A lone arginine stands out among the mostly hydrophobic and uncharged residues of this site on an anti-sigma factor antagonist from Planctomycetota. The binder was a nanobody, numbered here sequentially along its chain. All structures and shifts in binding below came from a computational model, not from measurement.

Target sequence: MTERQHIVVTIIGELANVRFVDKRITDSANIEDLGEELFSLVTQDRMKHILLNFLGVEFMSSAALNKLITLDKKVKEVGGILRLCCLKDEIMEVFVLTRLNRVFDIRKTEAEALRAFGAES

Starting nanobody: QVQLVQSGGGLVQAGGSLRLSCAASVRTFDNYLMGWYRQAPGKQRELVADINPFGFTFYADSGKGRFTISRDNAKNTVYLQMNRLKPEDTAVYYCHAINIFNAKNEAWGQGTQVTVSS

Co-folded model of the target and the binder:
């Protein structure tokens, strides 16, 4: 198992349930490492169902948001599903303003997101 | 603190085309939602189109299918290509910038007149 520095991954059946280590995701070098760790869920671990849980995340830079957009593309390319949950209001405001809330499937709570994945089966 | 300098515009006959440009004086252009608004005499300023830092676009119904917004992040510039212009498109067009992480950091360009004659 490759050790990841910027995310913590819990496998629940076919779902990768992902938490972020950092509260503020802004450092350019760390963002490249974060991107590689996220993409490896698809390219190495062959996960098709991914939940990103934003509990504890207070800020993300534009570069970090770009990595999420790229992850979404990679998940869709393999016929998978990416969902986000637990976005702090301030982060959700960024998503609404940029209309990223129309790109991503965002659920308010982890329980709601997990139920959505259960309904896919 | 953000300064927007517009160019383009002018008089054109119906069916014609114009390209508007807006250059932004910022170091972090990729933090800005860029857009074009317009205001006809006696009317409120209305959104025409915007484009976020990631390239996702939105178009108001009035110009949908005829107008194309684009951005060049290397030049800190946003463009509005307006095709098949109608007299109803006559207005002052304003470039708009807003920081997606701090909405108080907002700026408007000086405005440029677009006049479409029949």

That arginine, target R99, began in a salt bridge with binder D50 and against binder F58. Also in CDR2, F54 and F56 covered a largely helical patch including target L65, I69, L100 and V103. From CDR3, I100 and F101 reached the area around target F59, V94 and L97, while CDR1 met target S62 and L97.

The first candidate, D30S in CDR1, scored level with the starting design. Binder residue 30 hydrogen-bonded to target S62 through its backbone, which serine did just as aspartate had. The change was not kept.

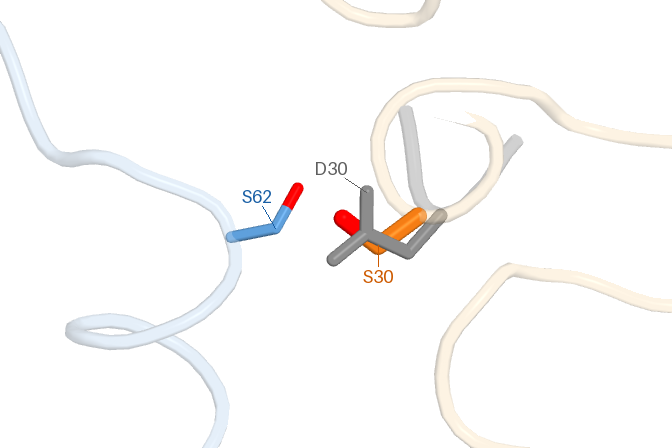
D30S is shown with the old side chain in gray, the new one in orange and target S62 in blue. Only one of the repeated predictions is pictured each time, with dashes for its possible hydrogen bonds; the text follows the consensus of the predictions, so the two can differ.

N52S+I100W was predicted to weaken binding greatly. Binder N52 had hydrogen-bonded to the backbone of target T98, and I100 had rested on target V94, L97 and T98. The variant could not be placed reliably, so a serine too short to reach and a tryptophan too large to fit are only possible explanations.

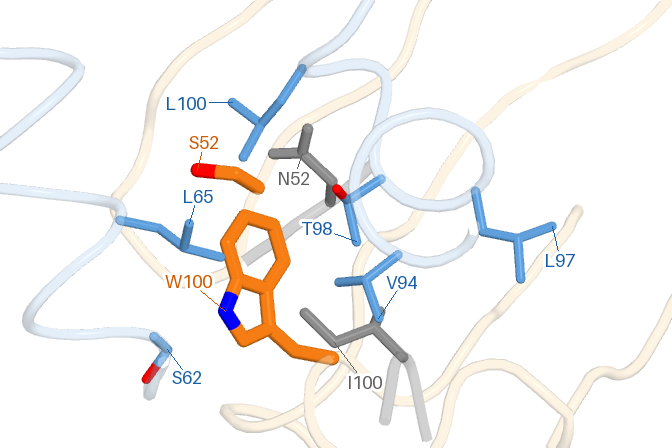
N52S and I100W appear with target S62, L65, V94, L97, T98 and L100.

With N99F in CDR3, the modelled interface improved. Both side chains only grazed target L97, and elsewhere binder D30, I100 and F101 lost contacts with target S62, V94 and L65, respectively. The contacts did not explain the gain, but this became the running best.

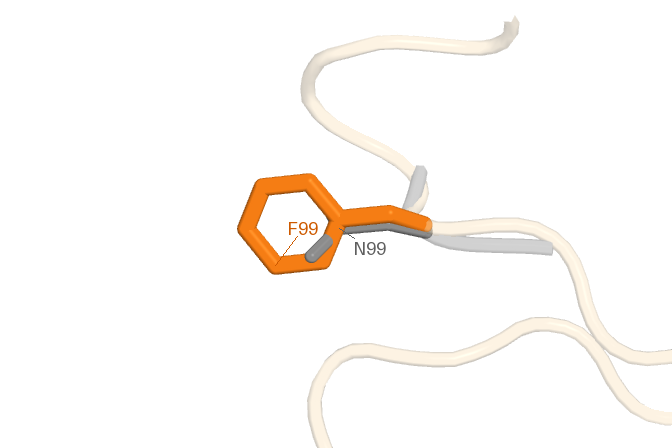
N99F is shown with no target residue near enough to draw.

Predicted affinity was far lower with F101V. The CDR3 phenylalanine had lain against target F59, S61, S62 and V94, and with valine there was no dependable binding geometry. Since this change came alone, it suggests that a small branched side chain cannot span the surface the ring covered.

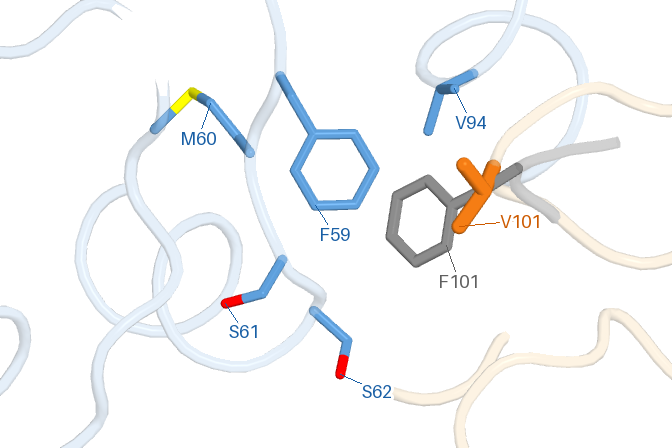
F101V is seen beside target F59, M60, S61, S62 and V94.

F56R+F101Y scored below the running best. In CDR2, arginine kept the contact with target V103 but lost target L100. Tyrosine preserved most of the old ring's packing and added hydrogen bonds to the backbone of target M60 and S62, while binder I100 regained target V94. Putting a charge on a hydrophobic patch may have been costly, as may burying a hydroxyl, and the two effects were not separated.

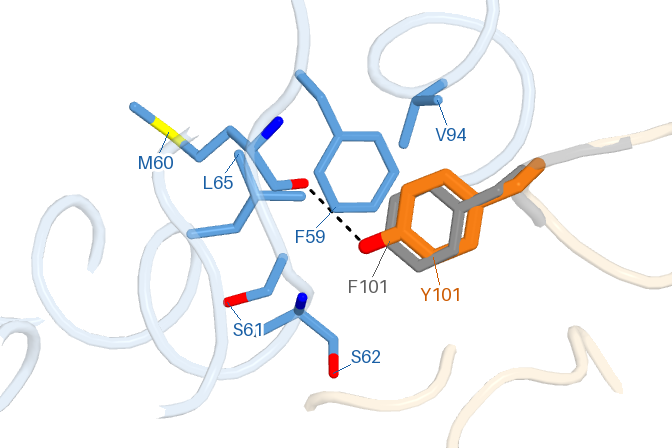
F101Y is drawn with target F59, M60, S61, S62, L65 and V94.

Under N31D+F99N+I100V+E106G, the modelled interface deteriorated. D31 retained the hydrogen bond to target S62, and position 106 had no lasting contact either way. V100 kept target T98 but exchanged L97 for V94, N99 lost the ring's light touch on target L97, and F101 regained target L65. Undoing the helpful N99F plausibly contributed.

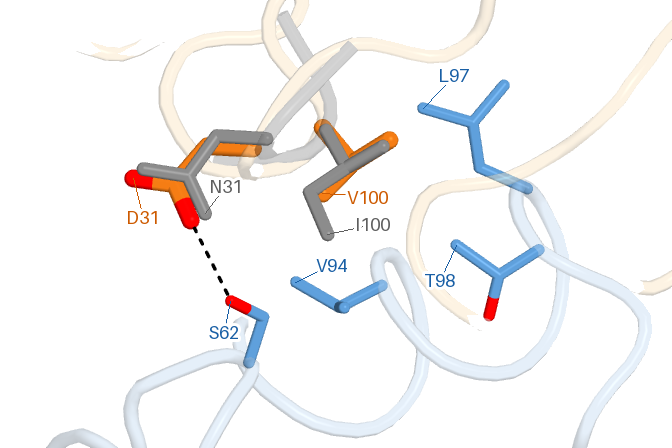
I100V and N31D are shown with target S62, V94, L97 and T98.

D50Q+N52T+I98F+I100N scored far below the running best. It replaced the binder's partners for target R99 and the T98 backbone, along with both CDR3 isoleucines that leaned on target L97. No trustworthy pose emerged. Polar asparagine seems a poor match for that hydrophobic surface, though the loss cannot be assigned to one change.

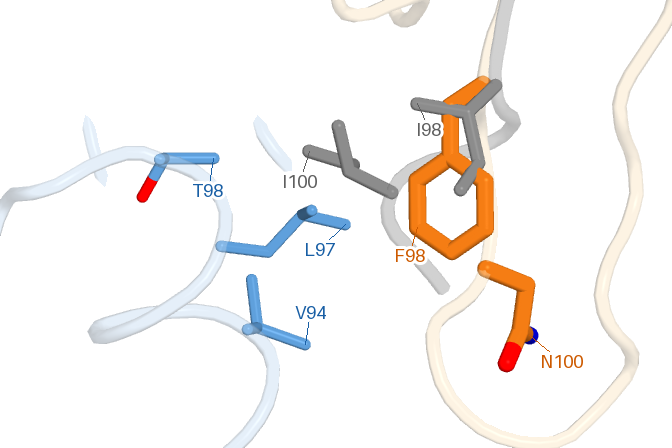
I100N and I98F, laid onto the earlier design's pose, appear with target V94, L97 and T98.

N31D+E106H was predicted to strengthen binding. In CDR1, aspartate hydrogen-bonded to target S62 as asparagine had, while CDR3 position 106 still had no steady partner. Binder I100 also recovered target V94. A carboxylate may accept the serine's hydrogen bond more strongly, but an indirect effect of H106 is also possible. Both changes joined N99F in the running best.

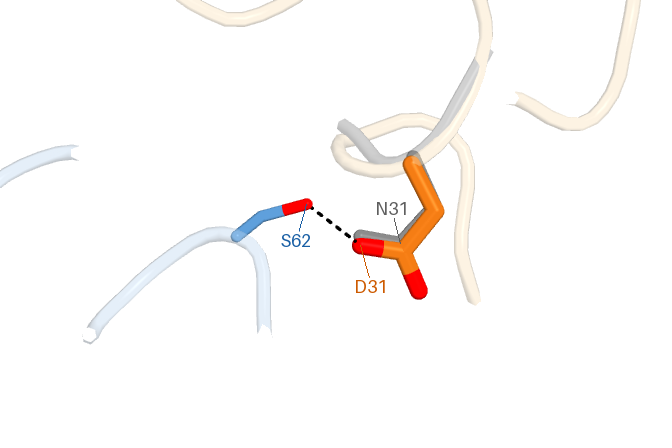
N31D is pictured next to target S62.

With F54L, the modelled interface deteriorated sharply. Leucine still reached target I69, T98 and L100, but gave up the ring's contacts with S62, L65 and N66. Binder L33 and I98 also came away from target L97, and F56 from target I69. Hydrophobicity alone was apparently insufficient here, and a broad ring may help seat the neighbouring loops.

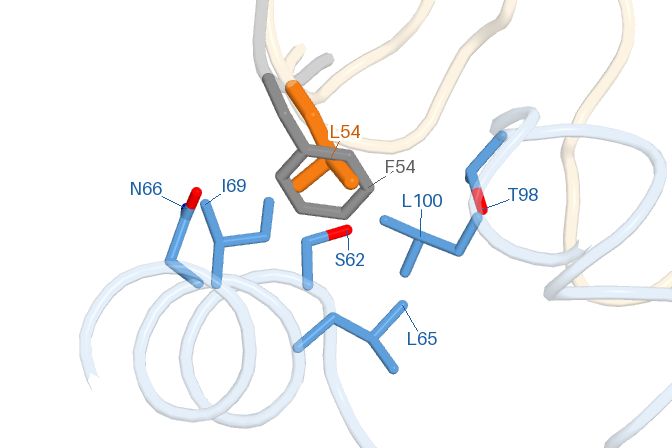
F54L is shown among target S62, L65, N66, I69, T98 and L100.

P53T gave a much lower predicted affinity. The proline had only brushed target T98, and threonine only brushed target S62, so direct contacts explained little. Proline restricts the backbone and may have held CDR2 in a shape that presented N52 and F54 to the target.

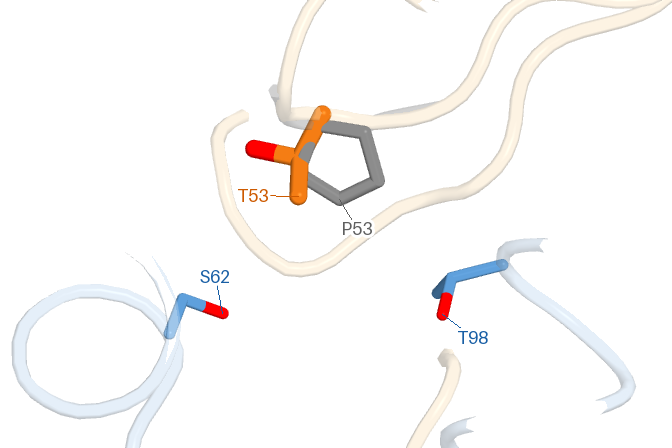
P53T appears alongside target S62 and T98.

D30S, now made on the updated running best, left predicted affinity essentially unchanged. By then the aspartate made only glancing contact with target S62, and serine made no consistent contact, so there was probably little to lose. D30 stayed.

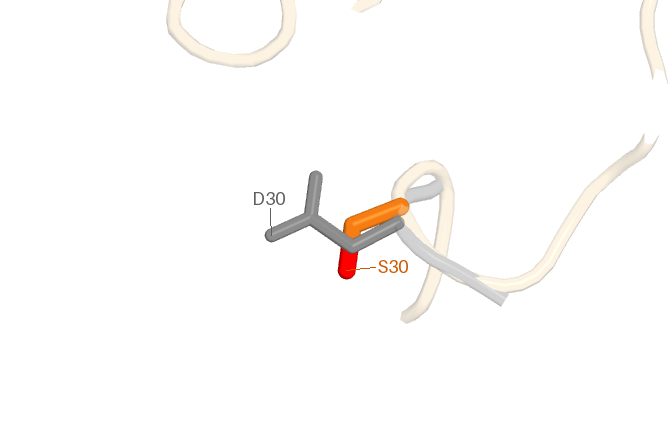
D30S is drawn without target residues, none being close enough.

T28D+F54W+F56M+K104R scored above the running best. Tryptophan kept all the phenylalanine's packing partners and added a hydrogen bond to the backbone of target S62, something its indole NH permits. Flexible, hydrophobic methionine preserved contact with target I69, L100 and V103. Positions 28 in CDR1 and 104 in CDR3 had no stable contact before or after. W54 is the likeliest contributor, although it was not tested alone. All four changes were carried forward.

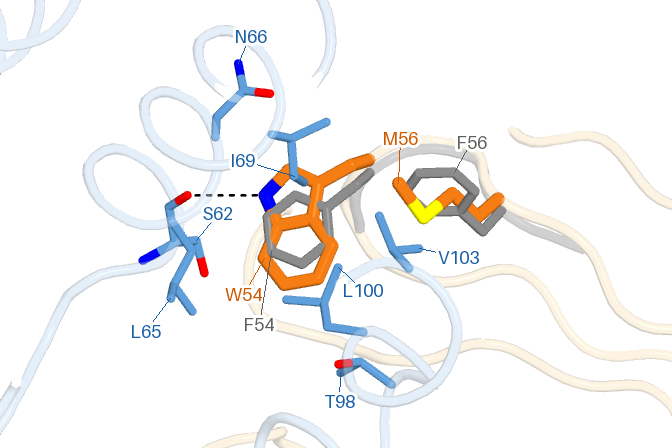
F54W and F56M are shown with target S62, L65, N66, I69, T98, L100 and V103.

D50F+N52H+M56F+I100V was predicted to weaken binding severely, and the model found no convincing placement. Bulkier rings replaced the binder residues that had bonded to target R99 and T98, possibly crowding that region. Valine shortened the side chain facing target V94, L97 and T98, while position 56 returned to a residue that had fitted earlier designs.

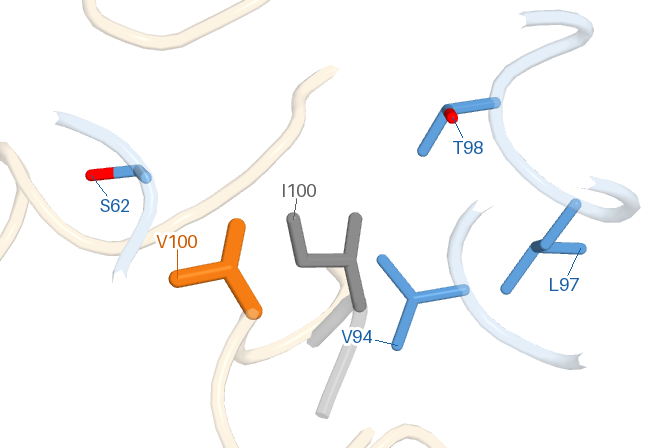
I100V is seen with target S62, V94, L97 and T98.

D50S scored about the same as the running best. The salt bridge to target R99 disappeared, and serine formed nothing steady in its place. The charge pair may have earned little more than it cost to strip water from both partners. D50 was retained.

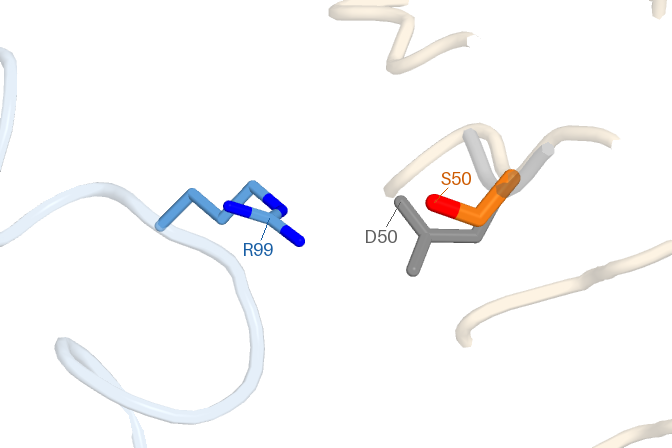
D50S is shown beside target R99.

Predicted affinity was lower for L33A+N52S. In CDR1, alanine barely reached target L97, where leucine had packed. In CDR2, serine lost the hydrogen bond to the backbone of target T98 and hardly met that residue. Both replacements were probably too short, though their shares of the loss are unknown.

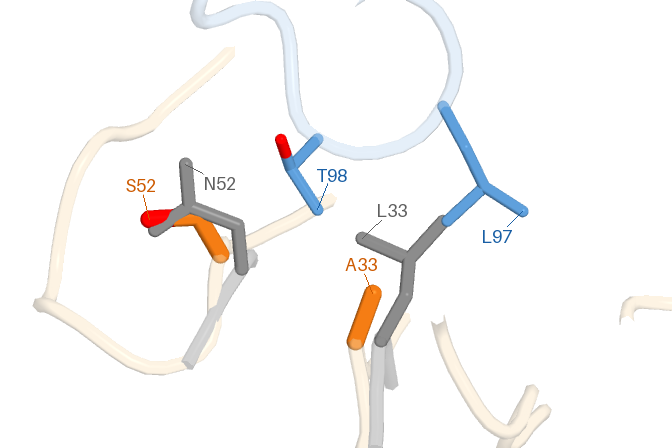
L33A and N52S appear with target L97 and T98.

With L33Y+D50A+F58I+F101H, the modelled interface deteriorated greatly. Binder L33 had contacted target L97, D50 and F58 had engaged target R99, and F101 had covered target F59, S61 and V94. The new pose was too uncertain to interpret. Given the D50S result, losing the salt bridge was unlikely to be the whole cause, and the smaller, more polar histidine is one suspect.

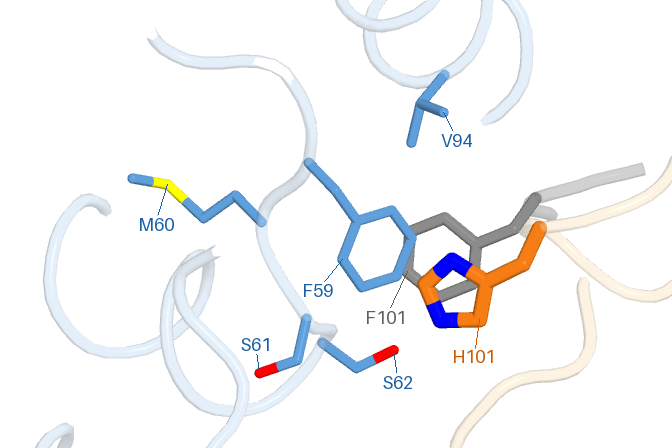
F101H, laid onto the earlier design's pose, is drawn with target F59, M60, S61, S62 and V94.

The best design overall carried T28D+N31D+F54W+F56M+N99F+K104R+E106H. It scored far above the starting nanobody, and its interface was modelled with confidence.

Final sequence: QVQLVQSGGGLVQAGGSLRLSCAASVRDFDDYLMGWYRQAPGKQRELVADINPWGMTFYADSGKGRFTISRDNAKNTVYLQMNRLKPEDTAVYYCHAIFIFNARNHAWGQGTQVTVSS

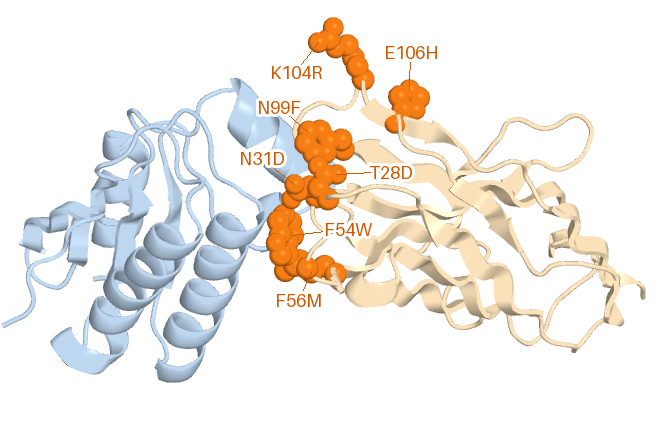
The whole final complex shows the target in pale blue, the binder in pale orange and the side chains that differ from the start as orange spheres.

The predictions favored broad hydrophobic coverage with a few well-placed hydrogen bonds. Single changes made the clearest case for a large aromatic at binder position 54, against the target helix carrying S62 to I69, for proline at 53, and for phenylalanine at 101, against target F59 and V94. Phenylalanine at binder 99 also helped, for reasons the contacts did not reveal.

Evidence from combined changes was less direct. It favored binder L33, I98 and I100 around target L97, methionine or phenylalanine at 56, N52 for the target T98 backbone, and a hydrogen-bonding residue such as aspartate at 31 for target S62. The salt bridge to target R99 appeared dispensable. What the predictions disfavored was shrinking the aromatics at 54 and 101, replacing the proline, and combinations that disturbed N52 or put polar or charged side chains on the hydrophobic surface.